Designing a minibinder for a bacterial carrier domain

A methionine sits at the heart of this binding site, its flexible, oily side chain surrounded by other hydrophobic residues, with charged groups around the rim. It belongs to our target, a carrier domain-containing protein from Bacteria candidate phyla.

Here is the target: MQRGILKLTNDEVKELLNHFNLENHKDTPLGNKLGSIDLNLSEVEILLSEDEVETIMDEIGIPVGNITMDSLIQKLSNFMMTLRS

And here is our starting minibinder, 66 residues long: HLEQIIIYLIYALVFLESYERRLKENKKKNKKGHKKGEKKEEKRKERALKYIKIIEELLEEFLKQQ

Predicted complex (target, then binder):
């Protein structure tokens, strides 16, 4: 299983956390990583595995888009395609 | 509008690929461990069916914009 670094802007992290229920993932490495993000940083780098990104995709599903969500979705799919290549 | 539809279609297809890969892995490992793995696999199947429906809706919307 491959791991990589996902680079998200502050706004993209906020959008992700609007759709990701941290309480459902309490005491997991993913939940701990997402819960510890410093939202004051302009850009965040997160070490994620393929399984962890799939969990994120499960939580956010296919939401109604805005520019920030569109960018987040594009980064998630690009990340997965890169890991699988 | 079209660019958004394409972005979301690619996202859904990536998720469906993840489901198909997990199905293939489970078949290789023999699916005899039905009780625990079955519940997790059934939930993944339900999500995959949901994404297939979402893809159908996105394609319908794309065709309307043609």

The structures and binding effects we discuss are all computed, so take them as plausible estimates rather than measurements.

That methionine is M57. The binder lays its first helix across it, reaching from the target's D70 at one end to E54 and R84 at the other, while its second helix meets the target's D58 and I62. Each design is built on the best so far, the current lead, and compared with it.

1. We begin with Y11W+V14W, in the binder's first helix. Y11 lies among the target's M57, I60, I62, I73 and L76 and hydrogen-bonds to the backbone of M57 and G61. V14 touches the target's M57, S77 and M80. The predicted effect is negative. No reliable bound arrangement emerges, so we can only suspect that the tryptophans together are too bulky.

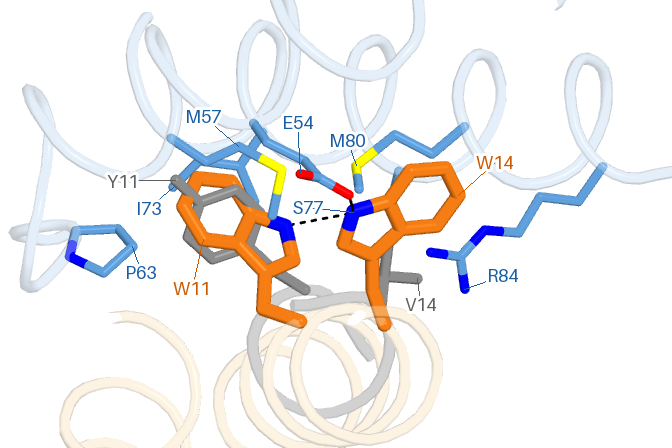
Y11W+V14W near the target's M57, I73 and M80, with old side chains gray, new ones orange and target residues blue. Throughout, dashed lines are the polar contacts of just the one model drawn; a bond that most other predictions lack is treated as absent in the text.

2. Next comes Q4V+V14I. The binder's Q4 hydrogen-bonds to the target's D70, and V14 rests on the methionine patch we just met. Predicted binding is about the same, and we keep the starting design. V4 touches D70 without the hydrogen bond, while I14 reaches the target's M81 as well. Perhaps a small loss and a small gain cancel.

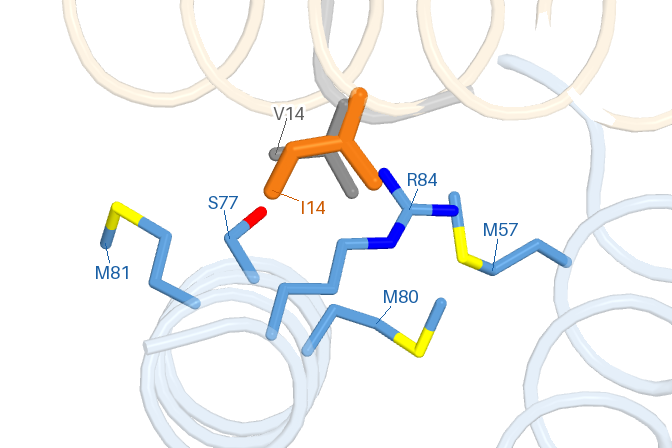
V14I with the target's M57, S77, M80, M81 and R84.

3. Now consider Y11V+E17W, replacing the binder's central tyrosine and a glutamate that forms a salt bridge with the target's R84. Predicted binding is far weaker. The binder cannot be placed with confidence, leaving no contacts to inspect. Valine may underfill the ring's space, and tryptophan cannot form a salt bridge, but we cannot separate these effects.

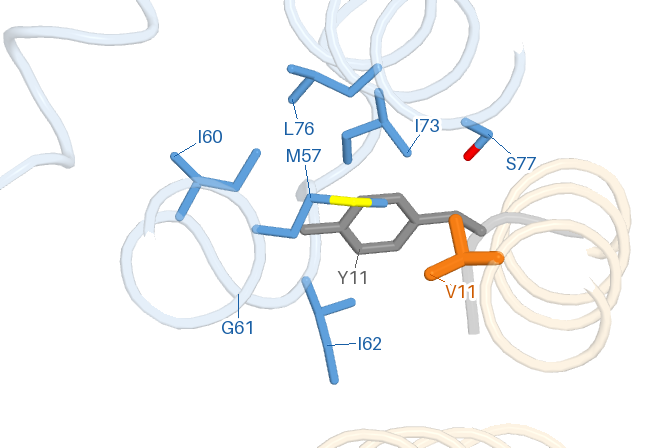
Y11V among the target's M57, I60, I62, I73 and L76.

4. R47I+I54V takes us to the binder's second helix, where R47 pairs with the target's D58 and I54 leans on its I62. The predicted effect is roughly neutral, and the current lead stays. Both new side chains merely graze the target's loop around I62. The binder's R44 now pairs with D58, which may make up for the missing arginine.

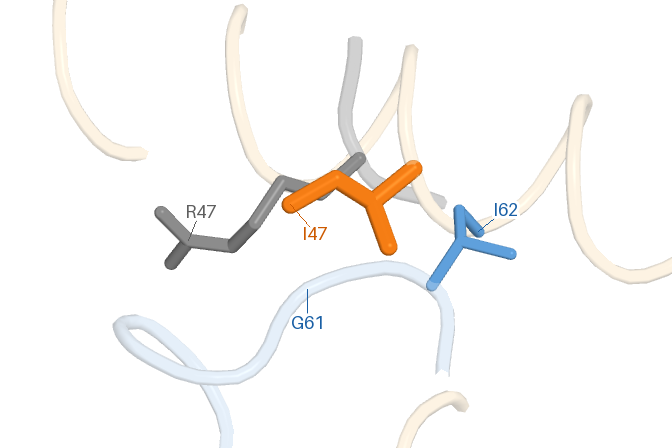
R47I near the target's G61 and I62, with the old binder laid onto the new pose.

5. With Y11F+F15N, we remove the hydroxyl of the tyrosine that bonds to the target's backbone, and replace a phenylalanine lying against the target's M57 and D58. Predicted binding is stronger, so this becomes the current lead. F11 nestles against the target's M57, I60, P63 and I73, N15 still touches M57, and the binder's R44 gains a salt bridge to D58. The ring seems sufficient without its hydroxyl, and asparagine may better suit the acidic neighborhood, though neither change is tested alone.

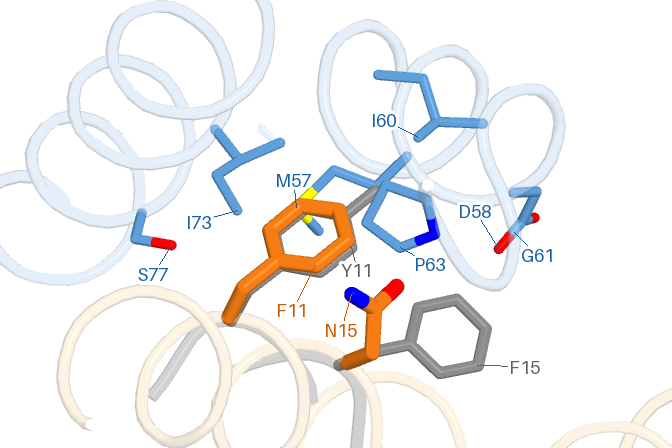
Y11F+F15N with the target's M57, D58, I60, P63 and I73.

6. To that design we add S18T+Y51N. The binder's S18 hydrogen-bonds to the target's E54 and R84, while Y51, on the second helix, rests against the target's I62 and P63. The predicted effect is strongly positive, and both changes join the current lead. T18 keeps the bond to R84 and touches E54 without bonding to it, and N51 touches just I62. Threonine's extra methyl group may improve the fit, or the smaller asparagine may give the loop room, but the contacts do not clearly explain so large a gain.

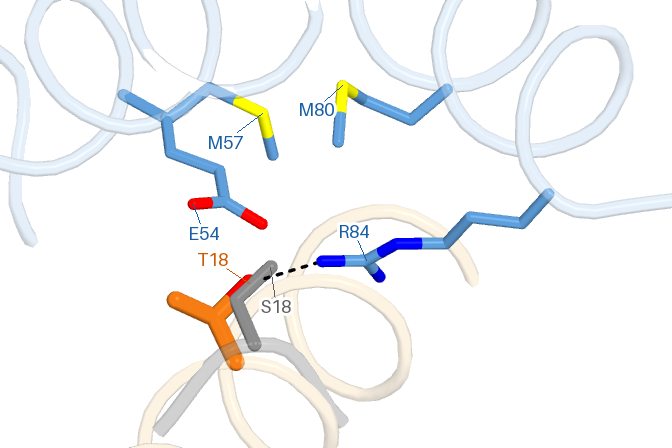
S18T with the target's E54, M57, M80 and R84.

7. What about Q4R+I10T? Early in the first helix, Q4 hydrogen-bonds to the target's D70 and I10 touches its M81. This design is predicted to bind much more weakly. Yet R4 makes a salt bridge with D70 and bonds to the backbone of the target's G65, and T10 still reaches M81. Polar threonine may be a poorer partner for methionine, or a long arginine may be costly to hold in place.

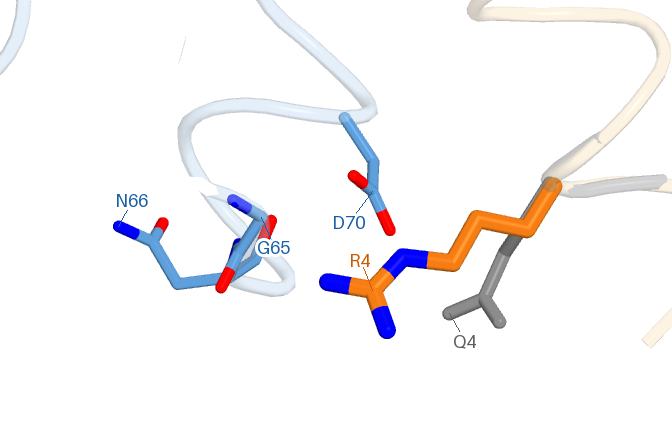
Q4R beside the target's G65, N66 and D70.

8. In V14L+K29A, we change the valine resting on the target's M57 and M80, along with a lysine that has no steady target contact. Predicted binding weakens sharply. L14 adds the target's S77 and M81, but the position's backbone hydrogen bond to R84 disappears, and the binder's F11 leaves the target's P63. Isoleucine also lacked that bond and was tolerated earlier, so leucine's different branching may be the trouble.

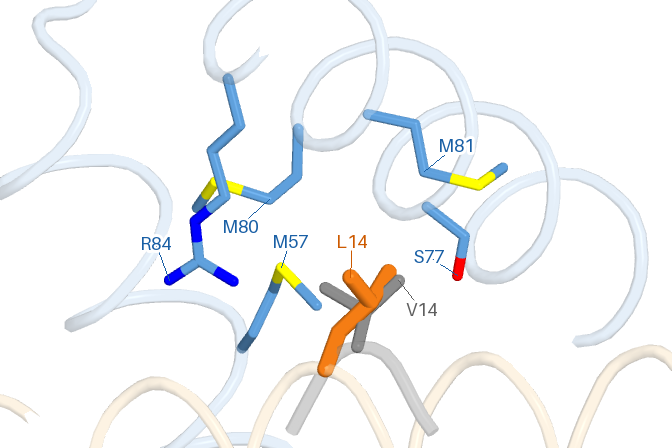
V14L with the target's M57, S77, M80, M81 and R84.

9. Take R21K+I55V. The binder's R21 pairs with the target's E54 while sitting near the like charge of R84, and I55 has no regular partner on the target. Here the predicted effect is strongly negative. K21 forms salt bridges with the target's E50, D51 and E54, but farther along the helix, Y8 loses the target's P63, G65 and I73 and meets I62 instead. The added charge pairing may come at the expense of packing.

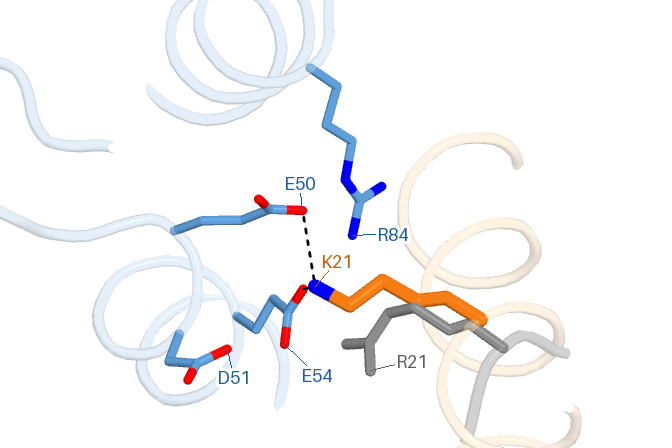
R21K among the target's E50, D51, E54 and R84.

10. E20L+E57K replaces a glutamate on each binder helix, neither in steady contact with the target. Binding is predicted to be weaker. The new residues also stay off the target, but the binder's R21 and R22 lose their salt bridges to E54 and D58, with R22 turning to the target's E50 and D51. The more positive binder may settle differently along this acidic edge.

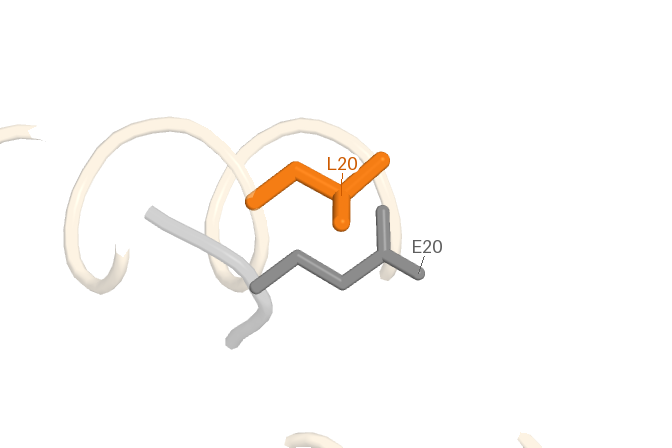
E20L, with no target residue close enough to be drawn.

11. We turn to I7L+I10T. The binder's I7 lies against the target's I73 and Q74, and I10 against its M81. The result is much weaker predicted binding. Those contacts all survive, and L7 also touches the target's D70. Possibly leucine crowds that aspartate, or threonine covers M81 less well, as we suspected in design 7.

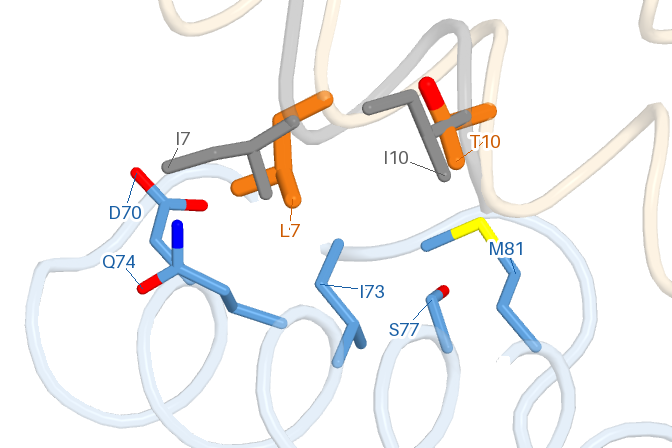
I7L+I10T with the target's D70, I73, Q74 and M81.

12. N15T+E46T alters the asparagine touching the target's M57 and a second-helix glutamate without a steady target contact. The predicted effect is large and negative. T15 still touches M57, but the binder's I7 loses the target's I73, and Y8 shifts from P63 and G65 to I62 on the target's loop. A branched side chain at position 15 may nudge the helix out of its seat.

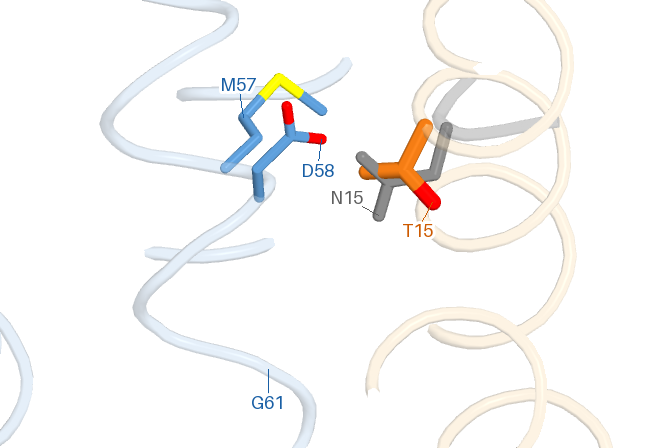
N15T beside the target's M57, D58 and G61.

13. Q4R+K32R changes the glutamine bonded to the target's D70, together with a binder loop lysine that makes no lasting target contact. Predicted binding comes out far weaker. R4 again engages the target's D70 and G65, while R32 stays clear. The resemblance to design 7 casts suspicion on R4, although its attractive-looking contacts do not explain the loss.

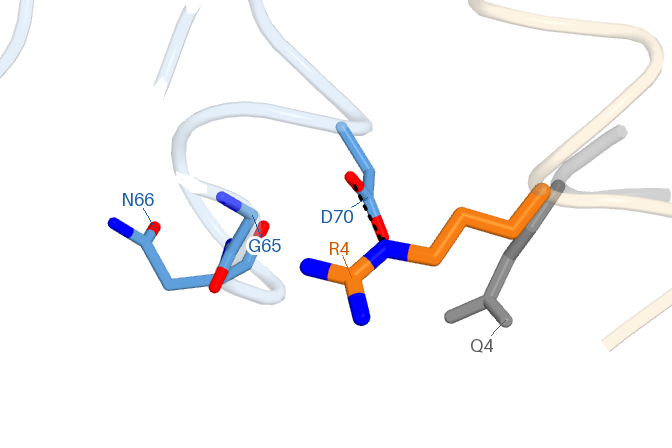
Q4R with the target's G65, N66 and D70.

14. Now we try I7L+I54T. The binder's I7 touches the target's I73 and Q74, whereas I54 has no steady target contact in the current lead. We get a strongly negative predicted effect. L7 again reaches the target's D70, and neighboring Y8 trades packing against the target's G65 for a hydrogen bond to its backbone. Leucine may fit poorly, or threonine may unsettle the binder's second helix.

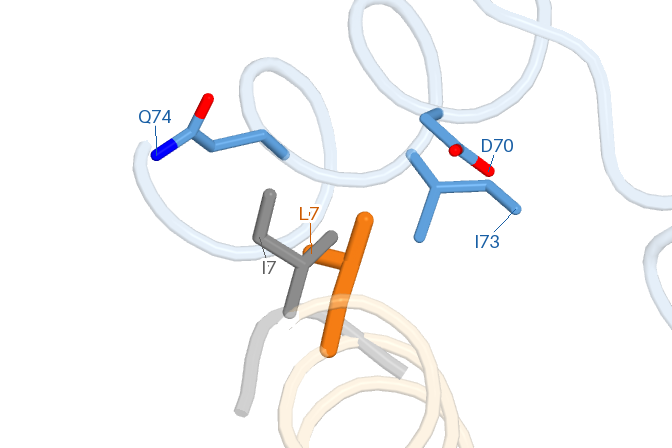
I7L against the target's D70, I73 and Q74.

15. G33A+K50Q changes a glycine in the binder's loop and a lysine in its second helix, neither of which consistently touches the target. Predicted binding is much weaker. The replacements make no steady contact either, yet the binder's Y8 and F11 both leave the target's P63 for I62. Any effect seems indirect, and the contacts do not reveal its cause.

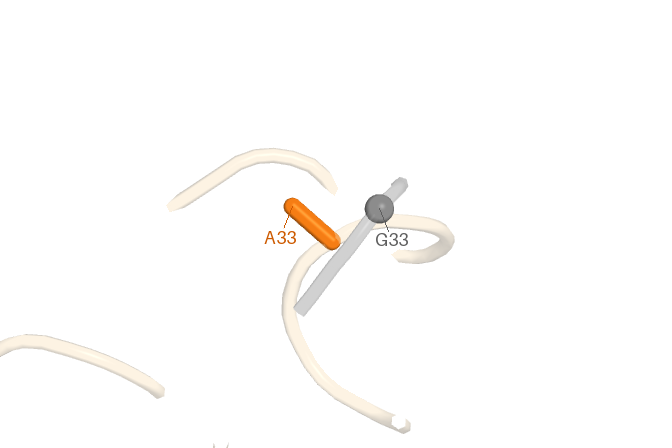
G33A, with the old binder laid onto the new pose and no target residue near enough to draw.

16. Q4R+I7L combines changes at the glutamine bonded to the target's D70 and the isoleucine resting on its I73 and Q74. The predicted effect is negative by a wide margin. R4 forms a salt bridge with D70, and L7 presses against the same residue. Every design carrying either change fares badly, suggesting that this corner prefers the original shapes, though neither is ever tested alone.

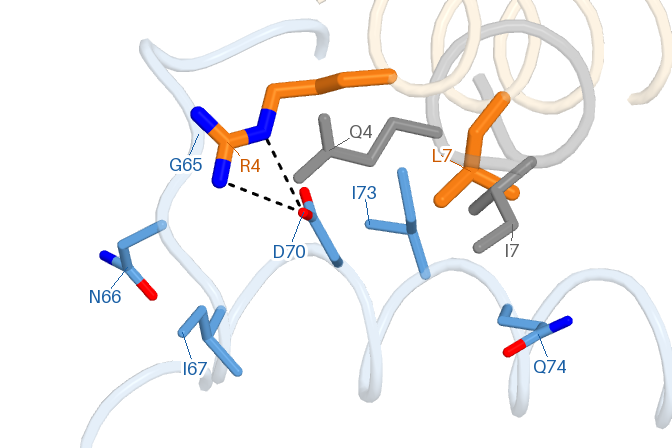
Q4R+I7L with the target's G65, D70, I73 and Q74.

The best overall is therefore design 6, carrying Y11F+F15N+S18T+Y51N, with a confidently modelled interface and far stronger predicted binding than the start.

Here is its sequence: HLEQIIIYLIFALVNLETYERRLKENKKKNKKGHKKGEKKEEKRKERALKNIKIIEELLEEFLKQQ

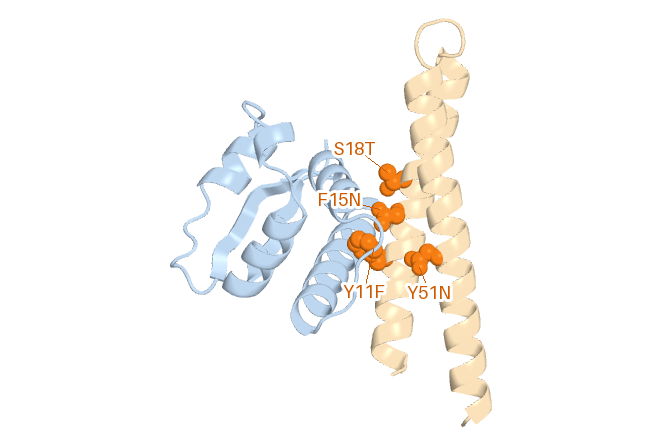
The whole final complex, with the target pale blue, the binder pale orange and side chains that differ from the start as orange spheres.

So what does this target want? The predictions favor a helix with a closely fitted hydrophobic face. On the binder, that means isoleucines at positions 7 and 10, against the target's I73 and M81, a phenyl ring at 11 between M57, P63 and I73, and a compact valine at 14 over M57 and M80. The binder's Y8 covers the target's loop and joins Q4 in hydrogen-bonding to D70.

Around that core, the predictions favor modest polar side chains, the binder's N15, T18 and N51, and complementary charges: E17 for the target's R84, R21 for E54, and R22 and R44 for D58. Because the changes come in pairs, the warnings are tentative. The predictions discourage arginine at binder position 4, leucine at 7 or 14, threonine at 10 or 15, tryptophan at 11, 14 or 17, valine at 11 and lysine at 21. They also caution against assuming that residues away from the interface are free to change, or that extra salt bridges can make up for a disturbed hydrophobic fit.